User: The target is the bacterial growth inhibitor PemK.

Target sequence: MGKFAISRASLRVGEVVLVSFPFSNLQGQKVRPALVLAKAELDDIILCQITSRPYTSKLAIRIRLDDFTKGSLPVVSYVRPNKLFTANSSIIKKTAGQLTLTVTKSILKSVRSLFIL

Starting minibinder: SAAEELLKFLKKHGQPYSSKFKKKVKENPKLAKKLLKALKKLQKAREKGEETSEAREDVMDAFIEIIAYDFVDGKKLIIEPRDEDDQ

Expert: All structures and binding effects discussed here are computed predictions, not measurements.

User: Binder Lys76, in helix 5, has no lasting contact with PemK. True or false: Lys76Asp weakens predicted binding.

Expert: True, it becomes weaker, so the starting design remains the running best. Aspartate makes no lasting contact either. The charge reverses and the binder sits differently, but the contacts do not explain the loss.

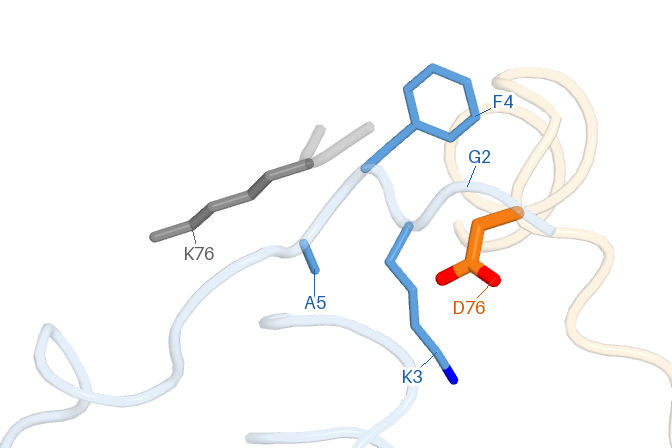
Lys76Asp near target Gly2, Lys3, Phe4 and Ala5, with the old binder laid onto the new pose, the old side chain gray, the new one orange and target residues blue. Only one of the repeated predictions is pictured each time, with dashes for its possible hydrogen bonds; the text counts only contacts that most of the models share.

User: Binder Arg56, in helix 4, lies against target Ser52 and Pro54 and hydrogen-bonds to the backbone of Val76. What's the binding outcome of Arg56Leu?

Expert: A predicted reduction. Leucine touches target Ser52, Pro54 and Val75, but its side chain cannot hydrogen-bond. As the binder moves, its Asp61 gains a salt bridge to target Lys30 and its Gln15 loses a bond to target Ser72. Arginine's long reach to the target backbone probably matters more than extra nonpolar contact.

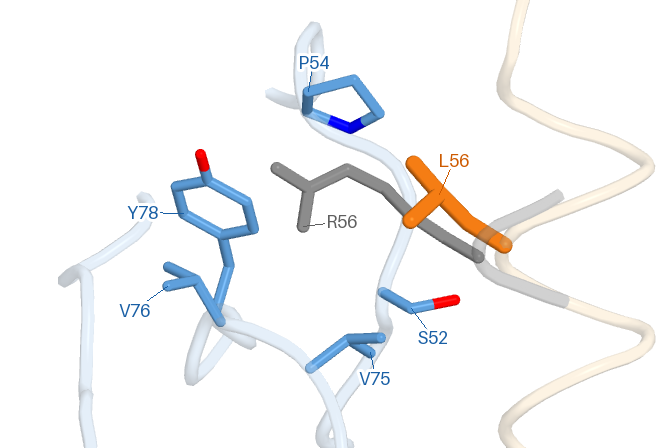
Arg56Leu with target Ser52, Pro54, Val75 and Val76.

User: Binder Ile64, in helix 4, rests on target Val31. Relative to the running best, would Ile64Leu be expected to raise or lower binding?

Expert: Lower it, most likely, and by a lot. Leucine meets target Leu18 and Pro33 instead. Binder Gln15 loses its bond to target Ser72, binder Ser53 leaves target Arg53, and binder Arg56 trades packing against target Ser52 for a backbone hydrogen bond. The two side chains are the same size, so the position of the branch seems to govern how the helix sits.

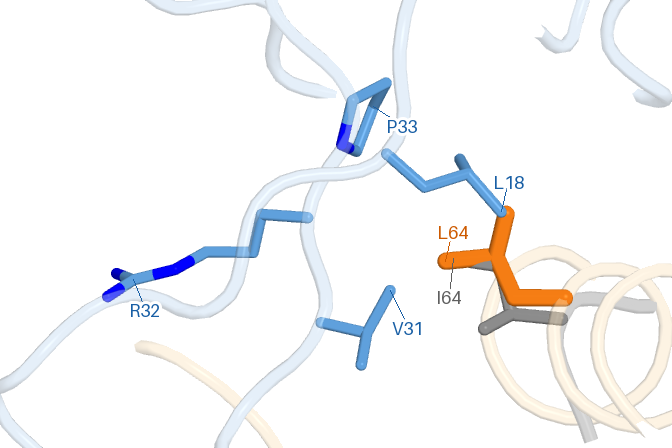
Ile64Leu with target Leu18, Val31, Arg32 and Pro33.

User: The next mutant pairs Ile64Val, at that same Val31 contact, with Gln15Met. Binder Gln15, in a loop, hydrogen-bonds to target Ser72 and the backbone of Leu73. True or false: the pair weakens predicted binding.

Expert: True, it becomes weaker. Methionine gives up those bonds and only grazes target Pro74, while valine touches target Leu18 and Val31. Binder Arg56 and Glu80 gain contacts with target Ser52 and Phe23 respectively, but binder Lys20 approaches the like-charged target Lys94. This mutant alone cannot show which change is responsible.

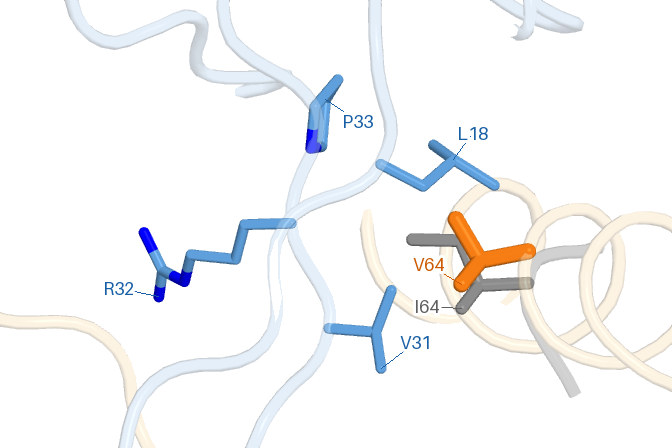
Ile64Val with target Leu18, Val31, Arg32 and Pro33.

User: Binder Ala68, in helix 4, only brushes target Val31. Does the Ala68Leu mutant outperform the running best at binding?

Expert: Yes, it is predicted to, and it becomes the running best. Leucine settles against target Val31, Lys93 and Lys94, and binder Asp61 gains a salt bridge to target Lys30. Lysines have long hydrocarbon stems, so a medium-sized aliphatic side chain plausibly fills a nonpolar space that alanine leaves open.

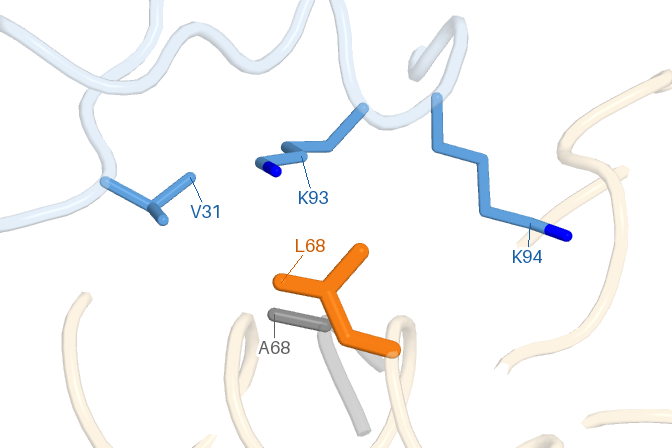
Ala68Leu with target Val31, Lys93 and Lys94.

User: Binder Leu68 now touches target Val31, Lys93 and Lys94. Is it correct to say that the Leu68Glu mutant outperforms the running best in binding?

Expert: Incorrect; it is predicted to underperform by a wide margin. Glutamate finds no stable contact, despite the nearby lysines. This spot probably offers their stems more than their charged tips, making it a costly place for a carboxylate to shed water.

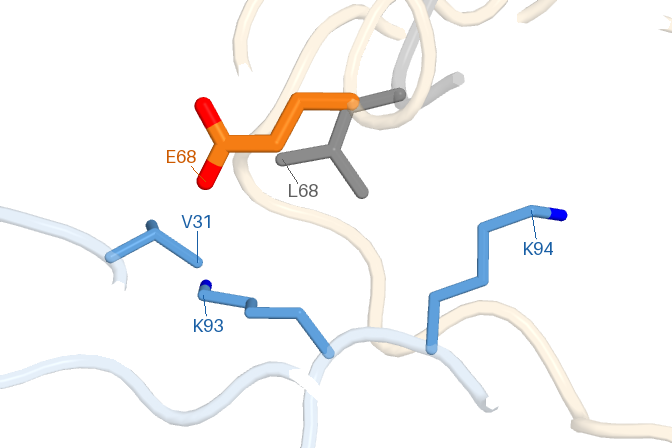
Leu68Glu with target Val31, Lys93 and Lys94.

User: In binder helix 4, Met60 lies against target Pro33, Leu73 and Pro74, and Asp61 pairs with target Lys30. What's the binding outcome of Met60Tyr with Asp61Trp?

Expert: A large predicted reduction. The mutant cannot be placed reliably on PemK, so its contacts are unknown. Bulky neighboring rings may crowd the interface, and tryptophan cannot keep the salt bridge, but neither change can be blamed individually.

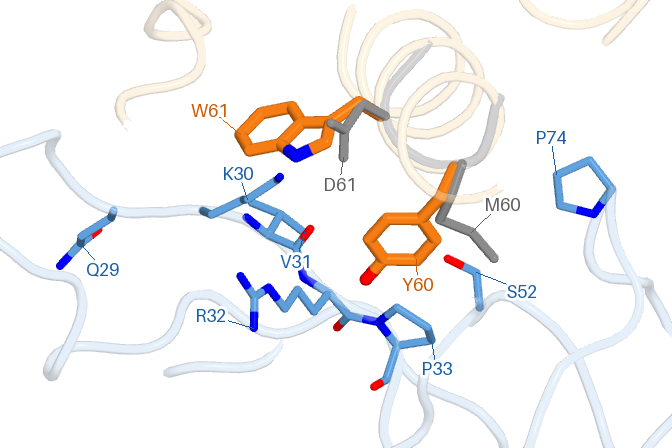
Met60Tyr and Asp61Trp laid onto the earlier design's pose, with target Lys30, Arg32, Pro33 and Pro74.

User: Binder Phe63, in helix 4, sits against target Pro74. Relative to the running best, would Phe63Met be expected to raise or lower binding?

Expert: Lower it, most likely. Methionine still reaches Pro74, but binder Gln15 loses its bonds to target Ser72 and Leu73, and binder Pro16 leaves target Leu65. Aromatic rings stack well on proline, and a flexible chain may be less able to hold the pose that the binder's loop needs.

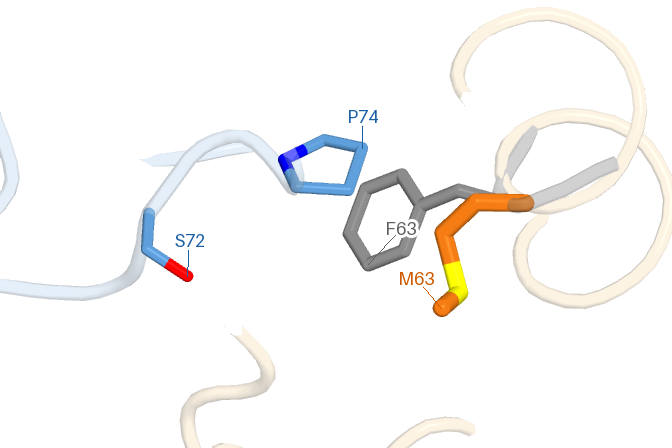
Phe63Met with target Ser72 and Pro74.

User: Binder Gln15 still hydrogen-bonds to target Ser72 and Leu73 in the running best. True or false: Gln15Met alone weakens predicted binding.

Expert: False; predicted binding barely shifts, and glutamine stays. Methionine just skims target Pro74, so those hydrogen bonds appear dispensable, perhaps because water competes for them. This points to Ile64Val as the cost in the earlier pair, although that mutant lacks Leu68.

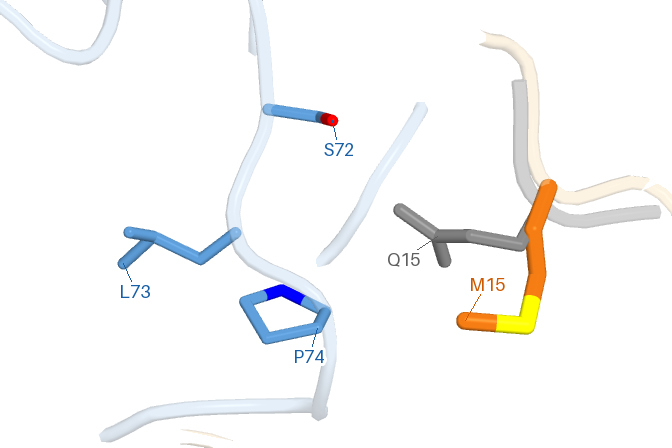
Gln15Met with target Ser72, Leu73 and Pro74.

User: Back at binder Leu68, against target Val31, Lys93 and Lys94, does the Leu68Phe mutant outperform the running best?

Expert: No, its modelled binding is far weaker. Phenylalanine keeps those partners and adds target Leu18, but the binder moves and its Asp61 loses the salt bridge to target Lys30. The ring may be too broad and rigid for a space that suits leucine. Touching more residues need not mean fitting better.

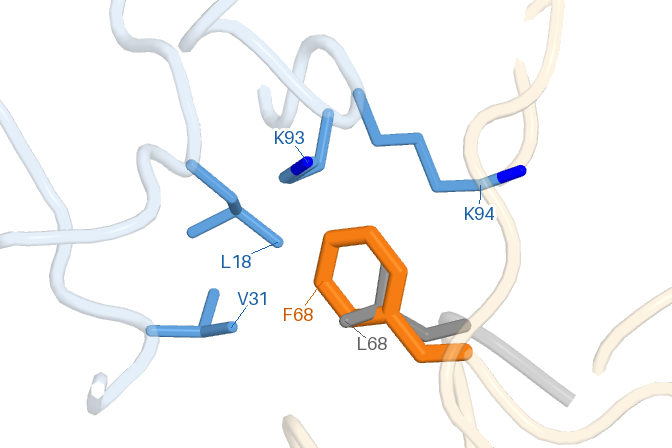
Leu68Phe with target Leu18, Val31, Lys93 and Lys94.

User: Binder Phe63 rests on target Pro74. Is it correct to say that the Phe63Tyr mutant outperforms the running best in binding?

Expert: Correct; it is predicted to bind better, and Tyr63 joins Leu68 in the running best. The ring stays on Pro74, and binder Met60 picks up contact with target Ser52. No hydrogen bond to the target appears for the new hydroxyl, so the gain may come from better seating with the aromatic contact preserved.

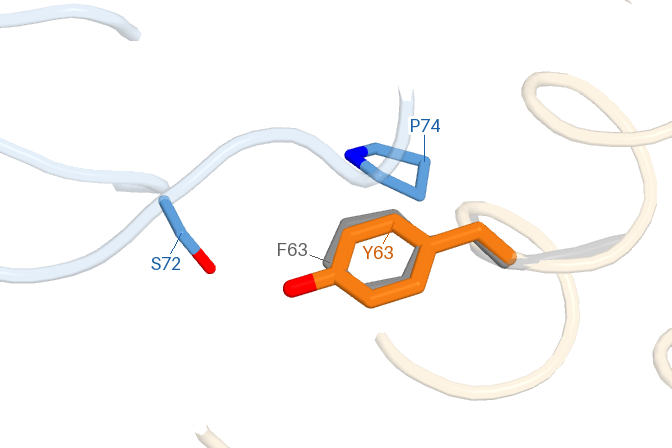
Phe63Tyr with target Ser72 and Pro74.

User: Binder Arg82, in helix 5, has no regular partner on PemK. What's the binding outcome of Arg82Phe?

Expert: No meaningful shift is predicted, so arginine stays. The pose moves, but phenylalanine finds no partner either, which probably explains why such different chemistry matters so little.

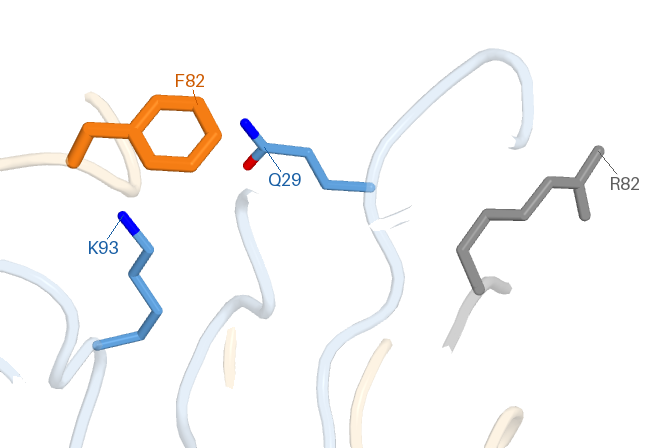
Arg82Phe near target Gln29 and Lys93, with the old binder laid onto the new pose.

User: Binder Pro16, in the loop, touches target Leu65. Relative to the running best, would Pro16Tyr be expected to raise or lower binding?

Expert: Lower it sharply, most likely. Tyrosine holds no lasting contact, and neighboring Gln15 loses its bonds to target Ser72 and Leu73. Proline restricts the backbone, so it may shape this loop as well as supplying a compact nonpolar contact.

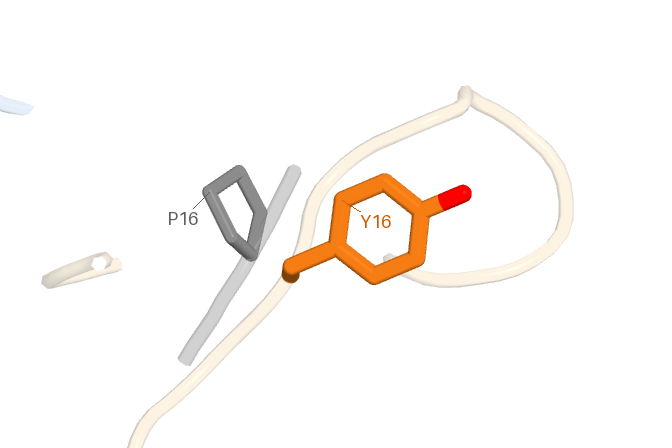
Pro16Tyr, with the old binder laid onto the new pose and no target residue near enough to draw.

User: Binder Ile79 and Arg82, both in helix 5, lack stable target contacts. Does the mutant with Ile79Val and Arg82Pro outperform the running best?

Expert: No, they are predicted to perform alike, and neither change is kept. The new residues do not engage PemK. In the adjusted pose, binder Asp70 forms a salt bridge with target Lys94 and binder Pro81 meets target Gln29, with no evident net benefit.

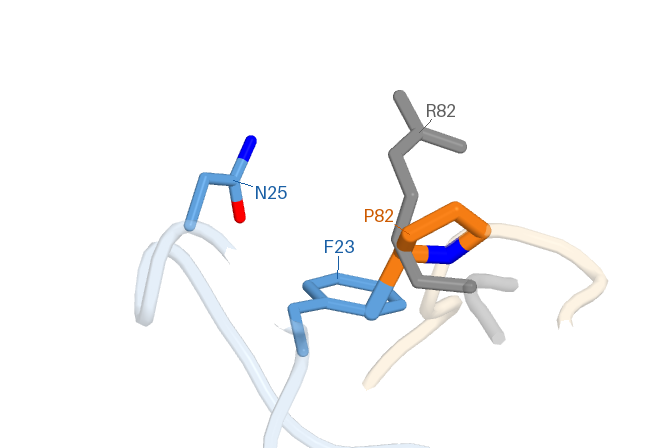
Arg82Pro with target Phe23 and Asn25.

User: Binder Ile67, in helix 4, lies against target Leu18 and Lys94, while binder Pro81, in helix 5, has no consistent contact. Is it correct to say that Ile67Val with Pro81Ala outperforms the running best?

Expert: Correct; computed binding improves, and both changes carry forward. Valine keeps the same target partners, and alanine has none. The smaller side chain might seat helix 4 more comfortably, or removing proline might relax helix 5. The contacts do not settle which change helps.

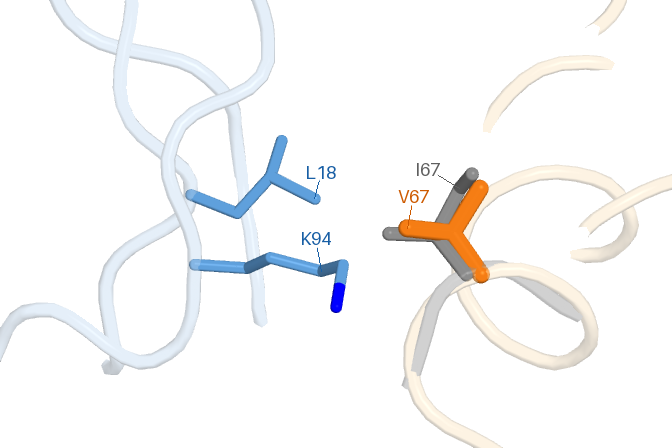
Ile67Val with target Leu18 and Lys94.

User: Binder Lys24, in helix 2, sits near target Lys94, another positive charge. True or false: Lys24Leu weakens predicted binding.

Expert: True, it becomes weaker. Leucine makes no lasting contact, and the binder shifts so that its Lys20 approaches target Lys94 instead. The repulsion may simply be relocated, though that does not fully explain the loss.

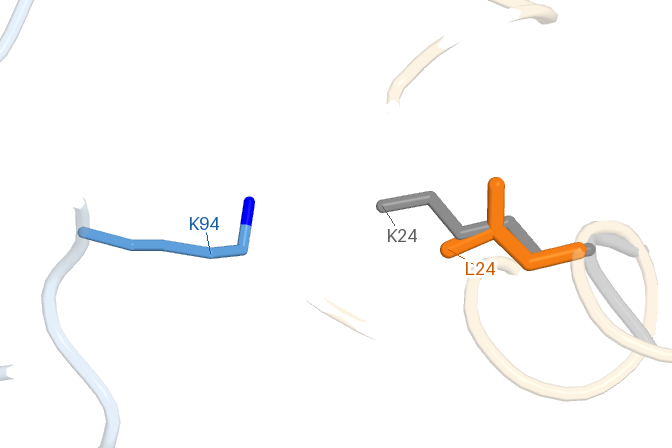
Lys24Leu with target Lys94.

User: Binder Val67 touches target Leu18 and Lys94. What's the binding outcome of Val67Gly?

Expert: A large predicted reduction. Glycine loses that packing, and binder Gln15 comes away from target Ser72, Leu73 and Pro74. A new salt bridge from binder Asp86 to target Arg62 does not compensate. Glycine probably leaves a cavity and may also loosen the helix.

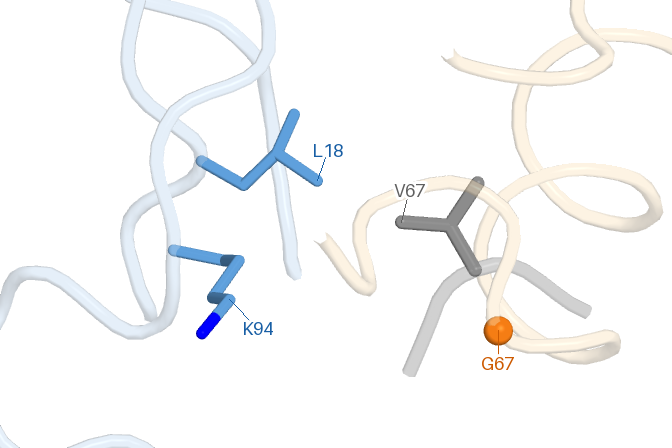
Val67Gly with target Leu18 and Lys94.

User: In helix 4, binder Ser53 touches target Arg53, while binder Arg56 lies on target Ser52 and Pro54 and bonds to the Val76 backbone. Would Ser53Gln with Arg56Asn be expected to raise or lower binding relative to the running best?

Expert: Lower it, most likely. Glutamine hydrogen-bonds to target Arg53 and touches Pro54. Asparagine contacts target Ser52 and bonds to its backbone, but no longer reaches Val76. Arg56Leu loses that same bond, which suggests a shared cause, though the two changes here are not separated.

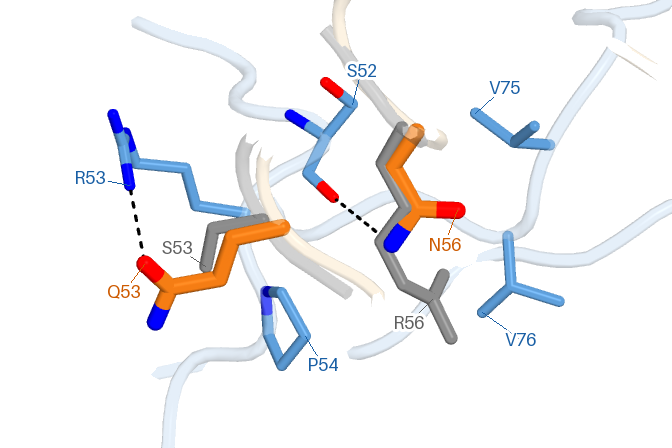
Ser53Gln and Arg56Asn with target Ser52, Arg53, Pro54 and Val76.

User: Binder Pro16 rests against target Leu65. Does the Pro16Lys mutant outperform the running best at binding?

Expert: No, it is predicted to underperform. Lysine leaves Leu65 and makes only glancing contact with target Ser72. As with tyrosine, the likely cost is the loss of proline's compact packing and backbone restraint.

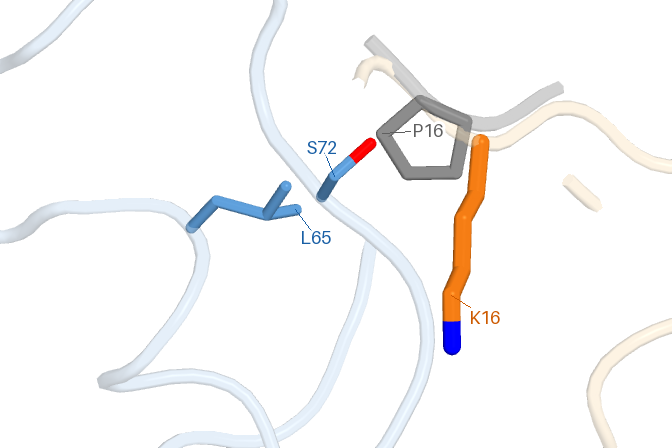
Pro16Lys with target Leu65 and Ser72.

User: Which design is best overall?

Expert: The one carrying Phe63Tyr, Ile67Val, Ala68Leu and Pro81Ala. It is predicted to bind far better than the start, and its interface is modelled with confidence.

Final sequence: SAAEELLKFLKKHGQPYSSKFKKKVKENPKLAKKLLKALKKLQKAREKGEETSEAREDVMDAYIEIVLYDFVDGKKLIIEARDEDDQ

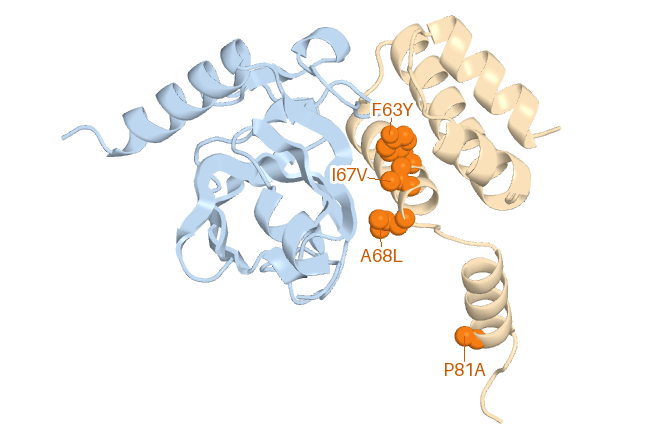
The whole final complex, with PemK pale blue, the binder pale orange and side chains that differ from the start as orange spheres.

User: What does PemK want from a binder?

Expert: The predictions favor a closely fitted, mostly nonpolar face on binder helix 4. Against the target patch of Leu18, Val31, Lys93 and Lys94, they prefer isoleucine at binder position 64, a branched side chain such as valine at 67, and leucine at 68. Target Pro74 is best met by an aromatic ring at 63, especially tyrosine, with binder Val59 and Met60 alongside.

Polar contacts border that face. The favored design keeps binder Arg56 reaching the backbone of target Val76, and the binder's acidic Glu57 and Asp61 pairing with target Arg53 and Lys30 respectively. In the binder's loop, proline is preferred at 16, while 15 accepts glutamine or methionine. Positions 79 and 82 tolerate the changes tried.

The predictions disfavor leucine at 64, glycine at 67, an acid or a ring at 68, methionine at 63, shorter side chains at 56, and bulky rings at 60 and 61 together. They also favor keeping binder Lys24 and Lys76, for reasons the contacts leave unclear. Overall, they reward side chains whose shape fits, and extra contacts or an apparently matching charge do not ensure a gain.